Mutations in a minibinder designed against a bacterial ribonuclease P protein

The binder covered a surface of the ribonuclease P protein component from Bacteria candidate phyla that was formed by a helix, adjacent strands and their loops. Aromatic and aliphatic side chains lay there among lysines, an arginine and several neutral polar residues.

Target sequence: MSRSQGKFKINKKDIIRNKNEIKDLFLNGNRFIYSNLTIIYKPDGEPGVGFFASKKLKGAVKRNRVKRILREAYRMNKEVFMGFKVIFYAQSLLDAEEVLKAFQAFKKGVRNGK

Starting design, a 66-residue minibinder: FSPRQQLQIPEAQFDYVVAEGERDDMRQVLGGLRTSLAAVKGKTDDARTFRREARKMIAKLERLLQ

Computed backbone of the complex, before any changes:
Amino acid sequence: MSRSQGKFKINKKDIIRNKNEIKDLFLNGNRFIYSNLTIIYKPDGEPGVGFFASKKLKGAVKRNRVKRILREAYRMNKEVFMGFKVIFYAQSLLDAEEVLKAFQAFKKGVRNGK
Amino acid sequence: FSPRQQLQIPEAQFDYVVAEGERDDMRQVLGGLRTSLAAVKGKTDDARTFRREARKMIAKLERLLQ
């Protein structure tokens, strides 16, 4: 029996690295806005994720902290975004509770159809 | 959408195109900003903030595209 990877790990393959895909999402992607988190998404057969913080959020520590919180929430909730490539764009510091509420709102509004 | 939430869309696009975008990308974002600026009405603080910030982004893109 091969060792299974934990279902909550983010593989390097999940990170969107193609610059044209990142551009297309930022310019043309659908938006779901919850508080100071924008979820930018497009349907895609291959999953992918990106984590960004607004330049208005000053300071490397704060920017890295919010990206880490988003990364952890995504890692534990990948099924919410199955079938999409997504970018998480944070306009402020967000705590884990706020992020999880945004994910549940996305699930209800986008995945479950309204 | 509140005007505050409406600002979040072009802010992300603006941050991207100023950092990484080609001139055609900048033109796309500029066009969207102009459309949004014309559409956001009202005298609330959020609407005034939207228009002020949109004008700043428009001016920056216009300068970059000269």

All structures and outcomes described here were computed, and none was confirmed by experiment.

In the starting model, the binder's first helix supplied most of the interface. Its Q5, Q8 and I9 gathered around target I33, its A12 and Y16 rested against target F26, and its E11 and D15 met the target loop bearing K55 and K56. From the second helix, binder D25 and Q28 reached the target helix at K23, L27 and N28. Each variant was made from the running best, initially this design, and compared with it.

The first variant, V29→W, ranked far worse. Binder V29, in the second helix, had only grazed target L27, and with tryptophan there the complex could not be modelled with confidence. The large indole ring may have had too little room, although there was no reliable structure to confirm this. Valine was retained.

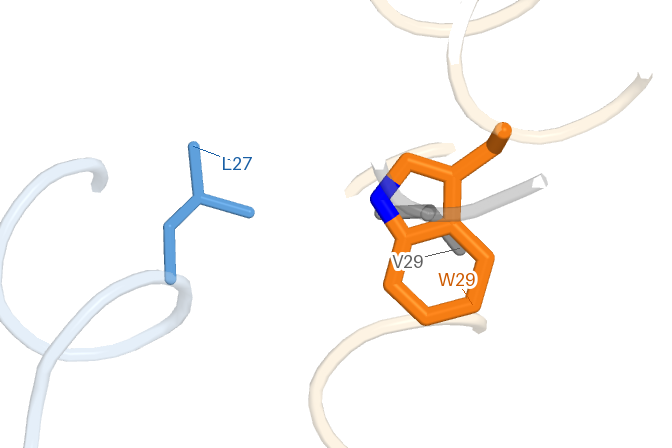
V29→W is shown near target L27, with the old side chain in gray, the new one in orange and target residues in blue. The close-ups each come from a single predicted structure, whose polar contacts are dashed; the text follows the consensus of the predictions, so the two can differ.

Q8→D/A12→S/A19→K/D25→E was far less likely to bind, by the model, and gave no dependable binding pose. In the starting design, binder Q8 had lain against target I33 and Q91, hydrogen bonding to Q91 and the S35 backbone. Binder A12 had sat against target F26 and Y89, A19 had brushed target K55, and D25 had formed a salt bridge with target K23. A hydroxyl against aromatic rings, a lysine beside another lysine, or altered reach at positions 8 and 25 could each have been costly, but their effects could not be separated.

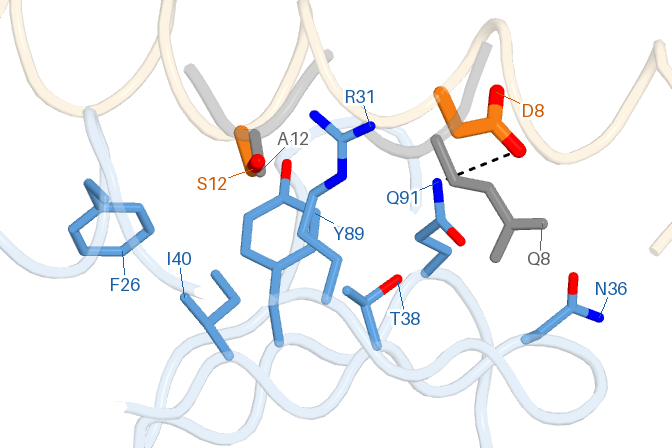
Q8→D and A12→S are shown with nearby target residues, including F26, N36, T38, Y89 and Q91.

With S2→T, predicted binding was essentially unchanged. Neither serine nor threonine made a stable contact with the target from this loop at the binder's N terminus, so the added methyl group presumably had little to act on. The starting design remained the running best.

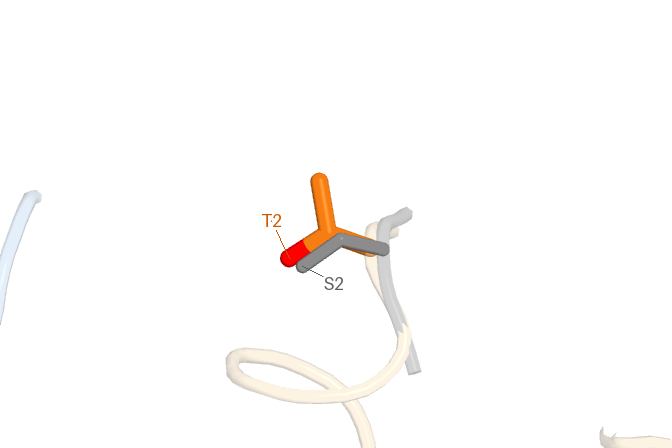
S2→T is shown with no target residue close enough to be drawn.

E22→V underperformed by a wide margin in silico. Binder E22, in the loop between the first two helices, had made only marginal contact with target K23, and the valine variant could not be placed reliably on the target. Removing a negative charge near that lysine may have mattered more than the slight contact suggested, or the branched side chain may have disturbed the loop.

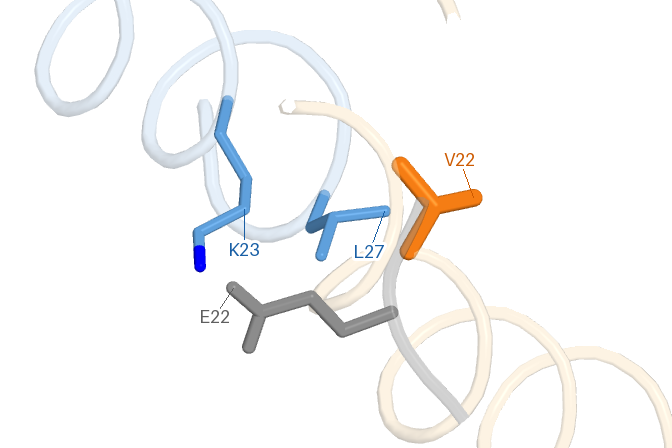
E22→V is shown near target K23 and L27, with the variant laid onto the earlier design's pose.

Predicted binding was also greatly reduced by A19→L. The alanine, in the binder's first helix, had just reached target K55, whereas the leucine variant yielded no trustworthy complex. Both leucine and the lysine tried earlier were much larger than alanine, which suggested limited space, although only leucine was tested alone.

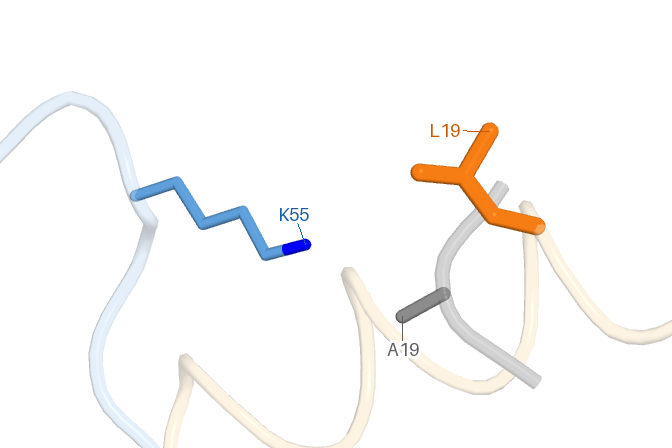
A19→L is shown beside target K55, with the variant laid onto the earlier design's pose.

The variant D25→W ranked far below the running best. Binder D25 had nestled against target K23 and L27 while pairing its carboxylate with the lysine's amino group. Tryptophan removed that charge and added considerable bulk, and the position of the binder became uncertain. The site appeared to suit a short acidic residue better than a large ring, despite the neighboring leucine.

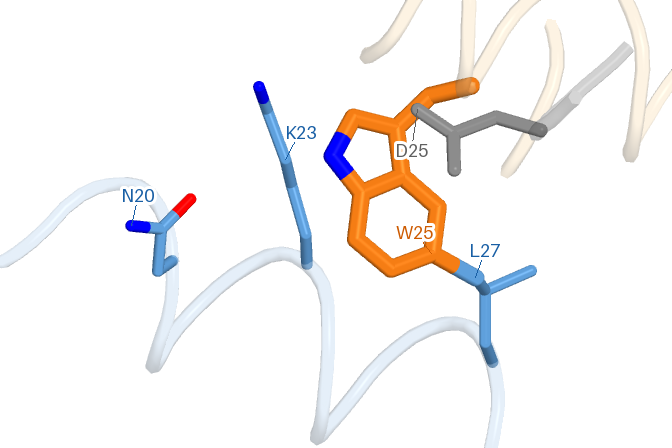
D25→W is shown with target N20, K23 and L27.

Q8→E reduced predicted binding. The glutamate still lay against target I33 and Q91, but the hydrogen bonds that binder Q8 had made to Q91 and the S35 backbone were gone. Glutamate resembles glutamine in shape but lacks its hydrogen bond donor, so the likely cost was a charge left in the interface without a partner. The starting design was again retained.

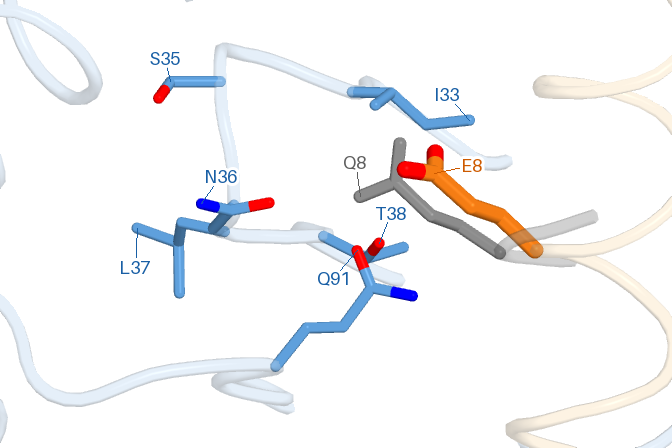
Q8→E is shown among target residues including I33, S35, N36 and Q91.

The combination Q8→M/E20→S/Q28→R/K43→T outperformed the starting design in silico. Binder M8 gave up the side-chain hydrogen bonds of glutamine but fitted against target I33, N36 and Q91, and formed a backbone hydrogen bond with Q91. Binder R28 kept the hydrogen bond to target N28 that glutamine had made and added one to the backbone of target L27, in keeping with the long reach and multiple donors of arginine. Positions 20 and 43 had no lasting target contact before or after mutation, while the unmutated binder R4 gained a hydrogen bond to target N36. The comparison did not show which mutation was responsible, and all four were carried into the new running best.

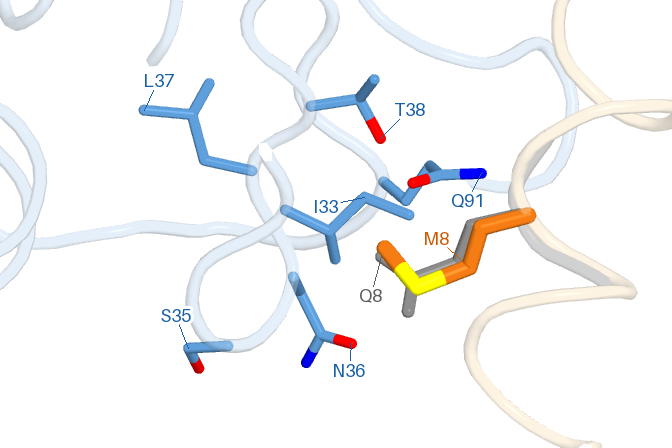
Q8→M is shown among target residues including I33, S35, N36 and Q91.

The reversion M8→Q ranked about level with this running best. Glutamine lay against target I33 and Q91 and hydrogen bonded to T38, Q91 and the S35 backbone. Elsewhere, the hydrogen bonds from binder R4 to target N36 and from binder E11 to target Q91 were lost. Position 8 thus seemed to accept either a flexible nonpolar side chain or a neutral amide with partners for its polar atoms. The tie also implied that the preceding gain came mainly from one or more of the mutations at 20, 28 and 43. M8 was kept.

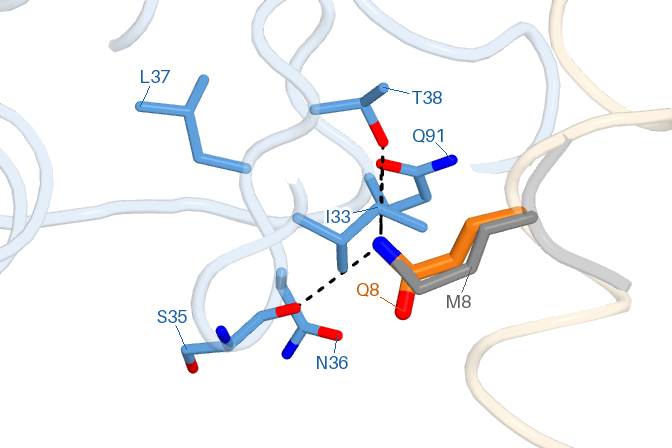
M8→Q is shown among target residues including I33, S35, T38 and Q91.

S2→T, applied this time to the updated design, made no appreciable difference to predicted binding. As before, neither side chain engaged the target consistently, and serine stayed in place.

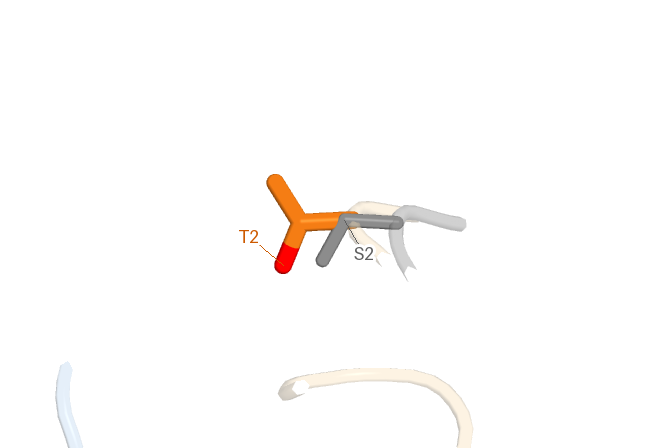
S2→T is shown in the updated design, with no target residue near enough to appear.

E11→I made the design far less likely to bind, by the model. Binder E11, in the first helix, had lain along target K56, formed a salt bridge with it and hydrogen bonded to target Q91. Isoleucine preserved only the nonpolar contact with K56. Hydrogen bonds also disappeared between binder R4 and target N36, binder M8 and target Q91, and binder D15 and the target K55 backbone. This spread of losses suggested that the glutamate helped to seat the whole helix, and it was retained.

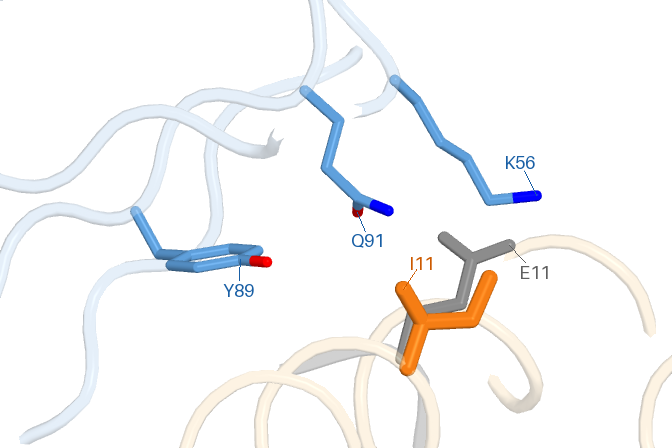
E11→I is shown with target K56, Y89 and Q91.

E22→S ranked worse than the running best. In that design, binder E22 formed a salt bridge with target K23, whereas the short, uncharged serine held no steady contact with the target. Binder D15 also lost its close fit against target Y89. A polar side chain alone was apparently no substitute for the acidic one.

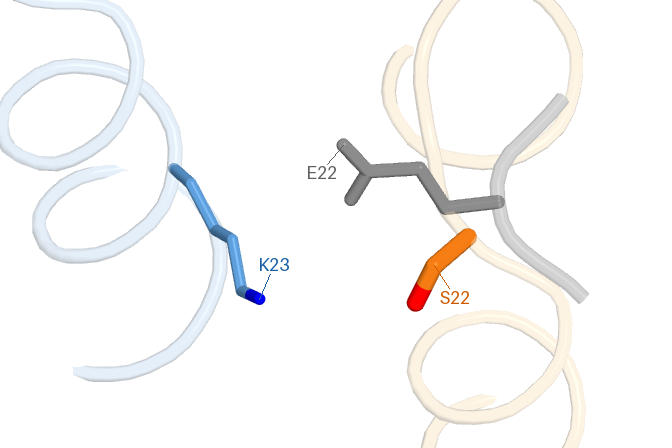
E22→S is shown near target K23.

At the same position, E22→F sharply reduced predicted binding. The salt bridge to target K23 was again lost, and the ring found no stable contact to replace it. Valine, serine and phenylalanine differed widely in size but all lacked the negative charge, making its loss the simplest shared explanation. The larger penalties for valine and phenylalanine may have reflected an added cost of hydrophobic residues in this loop. E22 was kept.

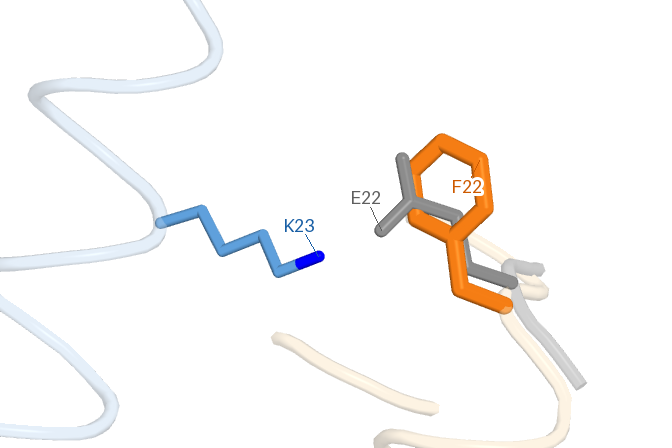
E22→F is shown near target K23.

D25→L/R28→N/V29→M/E53→W underperformed heavily in silico, and no binding arrangement was predicted with confidence. Leucine removed the acid that had paired with target K23, and asparagine shortened the side chain that had hydrogen bonded to target N28 and the L27 backbone. Methionine replaced a valine at the edge of target L27, while binder E53, in the third helix, had made no persistent target contact. The result agreed with the earlier single mutations at 25 and 29 but could not be assigned to any one change. None was carried forward.

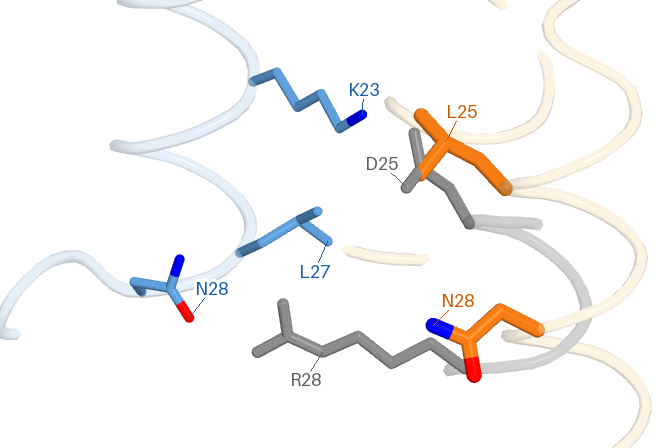
D25→L and R28→N are shown with target K23, L27 and N28.

P10→F ranked far better than the running best. Neither proline nor phenylalanine made a stable target contact from this position in the first helix, and the hydrogen bonds from binder E11 to target Q91 and from binder Q13 to the target L27 backbone were lost. The contacts therefore did not explain the gain. Proline lacks a backbone amide hydrogen and constrains helix geometry, so its replacement may have favored the helix that carried most of the interface. Whether the aromatic ring itself contributed was not tested. This variant became the running best.

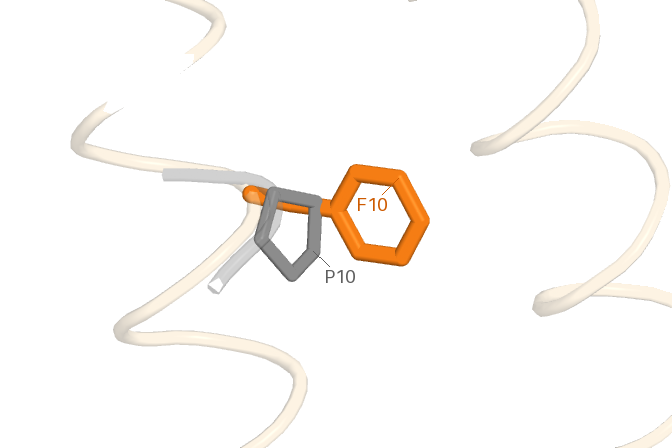
P10→F is shown with no target residue within drawing range.

D45→P left predicted binding about the same. The position lay in the binder's third helix and had no steady target contact with either residue. Proline was perhaps tolerated because this helix did not form the interface. The mutation was not adopted.

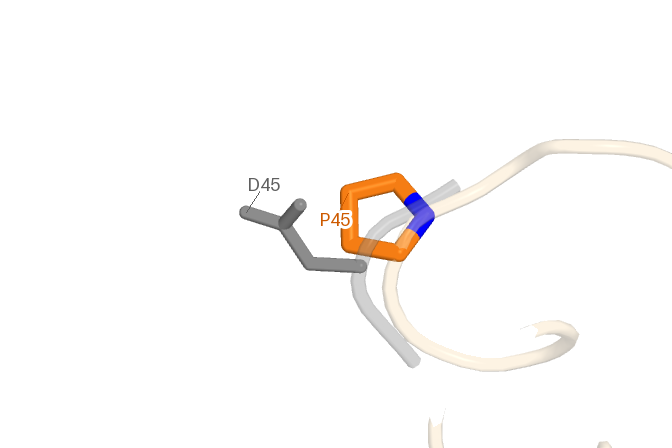
D45→P is shown without target residues, as none lay close enough.

The best design overall differed from the start by Q8→M/P10→F/E20→S/Q28→R/K43→T. It ranked far better than the starting design, and its interface was predicted with confidence.

Final design: FSPRQQLMIFEAQFDYVVASGERDDMRRVLGGLRTSLAAVKGTTDDARTFRREARKMIAKLERLLQ

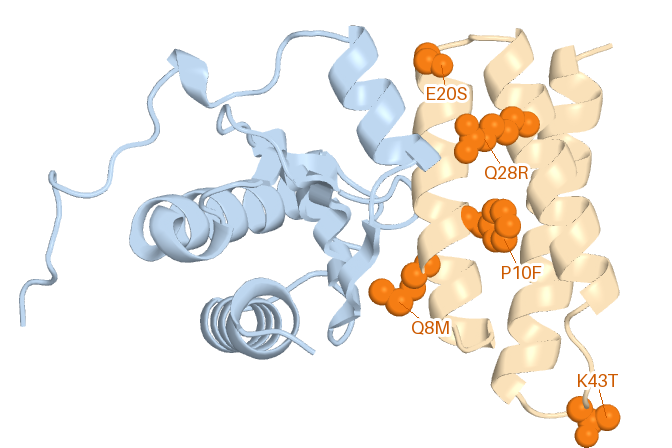
The whole final complex is shown with the target in pale blue, the binder in pale orange and the side chains that differ from the start as orange spheres.

Taken together, the predictions favored a binder that covered the target's nonpolar patch and met the surrounding lysines with acids. In the final model, binder F1, Q5, M8 and I9 enclosed target I33, the small A12 sat against target F26 and Y89, and Y16 lay against target I22, K23 and F26. Binder D15 hydrogen bonded to target Y89 and the K55 backbone, R4 to target N36 and the S35 backbone, and R28 to target N28 and the L27 backbone. Apart from position 8, where methionine or glutamine served equally and glutamate less well, these contacts were not tested by single mutations.

The clearest predicted preferences were for acidic side chains at binder position 11, facing target K56, and at 22 and 25, near target K23, although E22 was not among the steady contacts of the final model. The predictions also favored phenylalanine over proline at position 10, probably through an effect on the helix, and were indifferent to the changes tried at 2 and 45. They argued against enlarging the small residues at 19 and 29, and against exchanging the lysine-facing acids for hydrophobic side chains.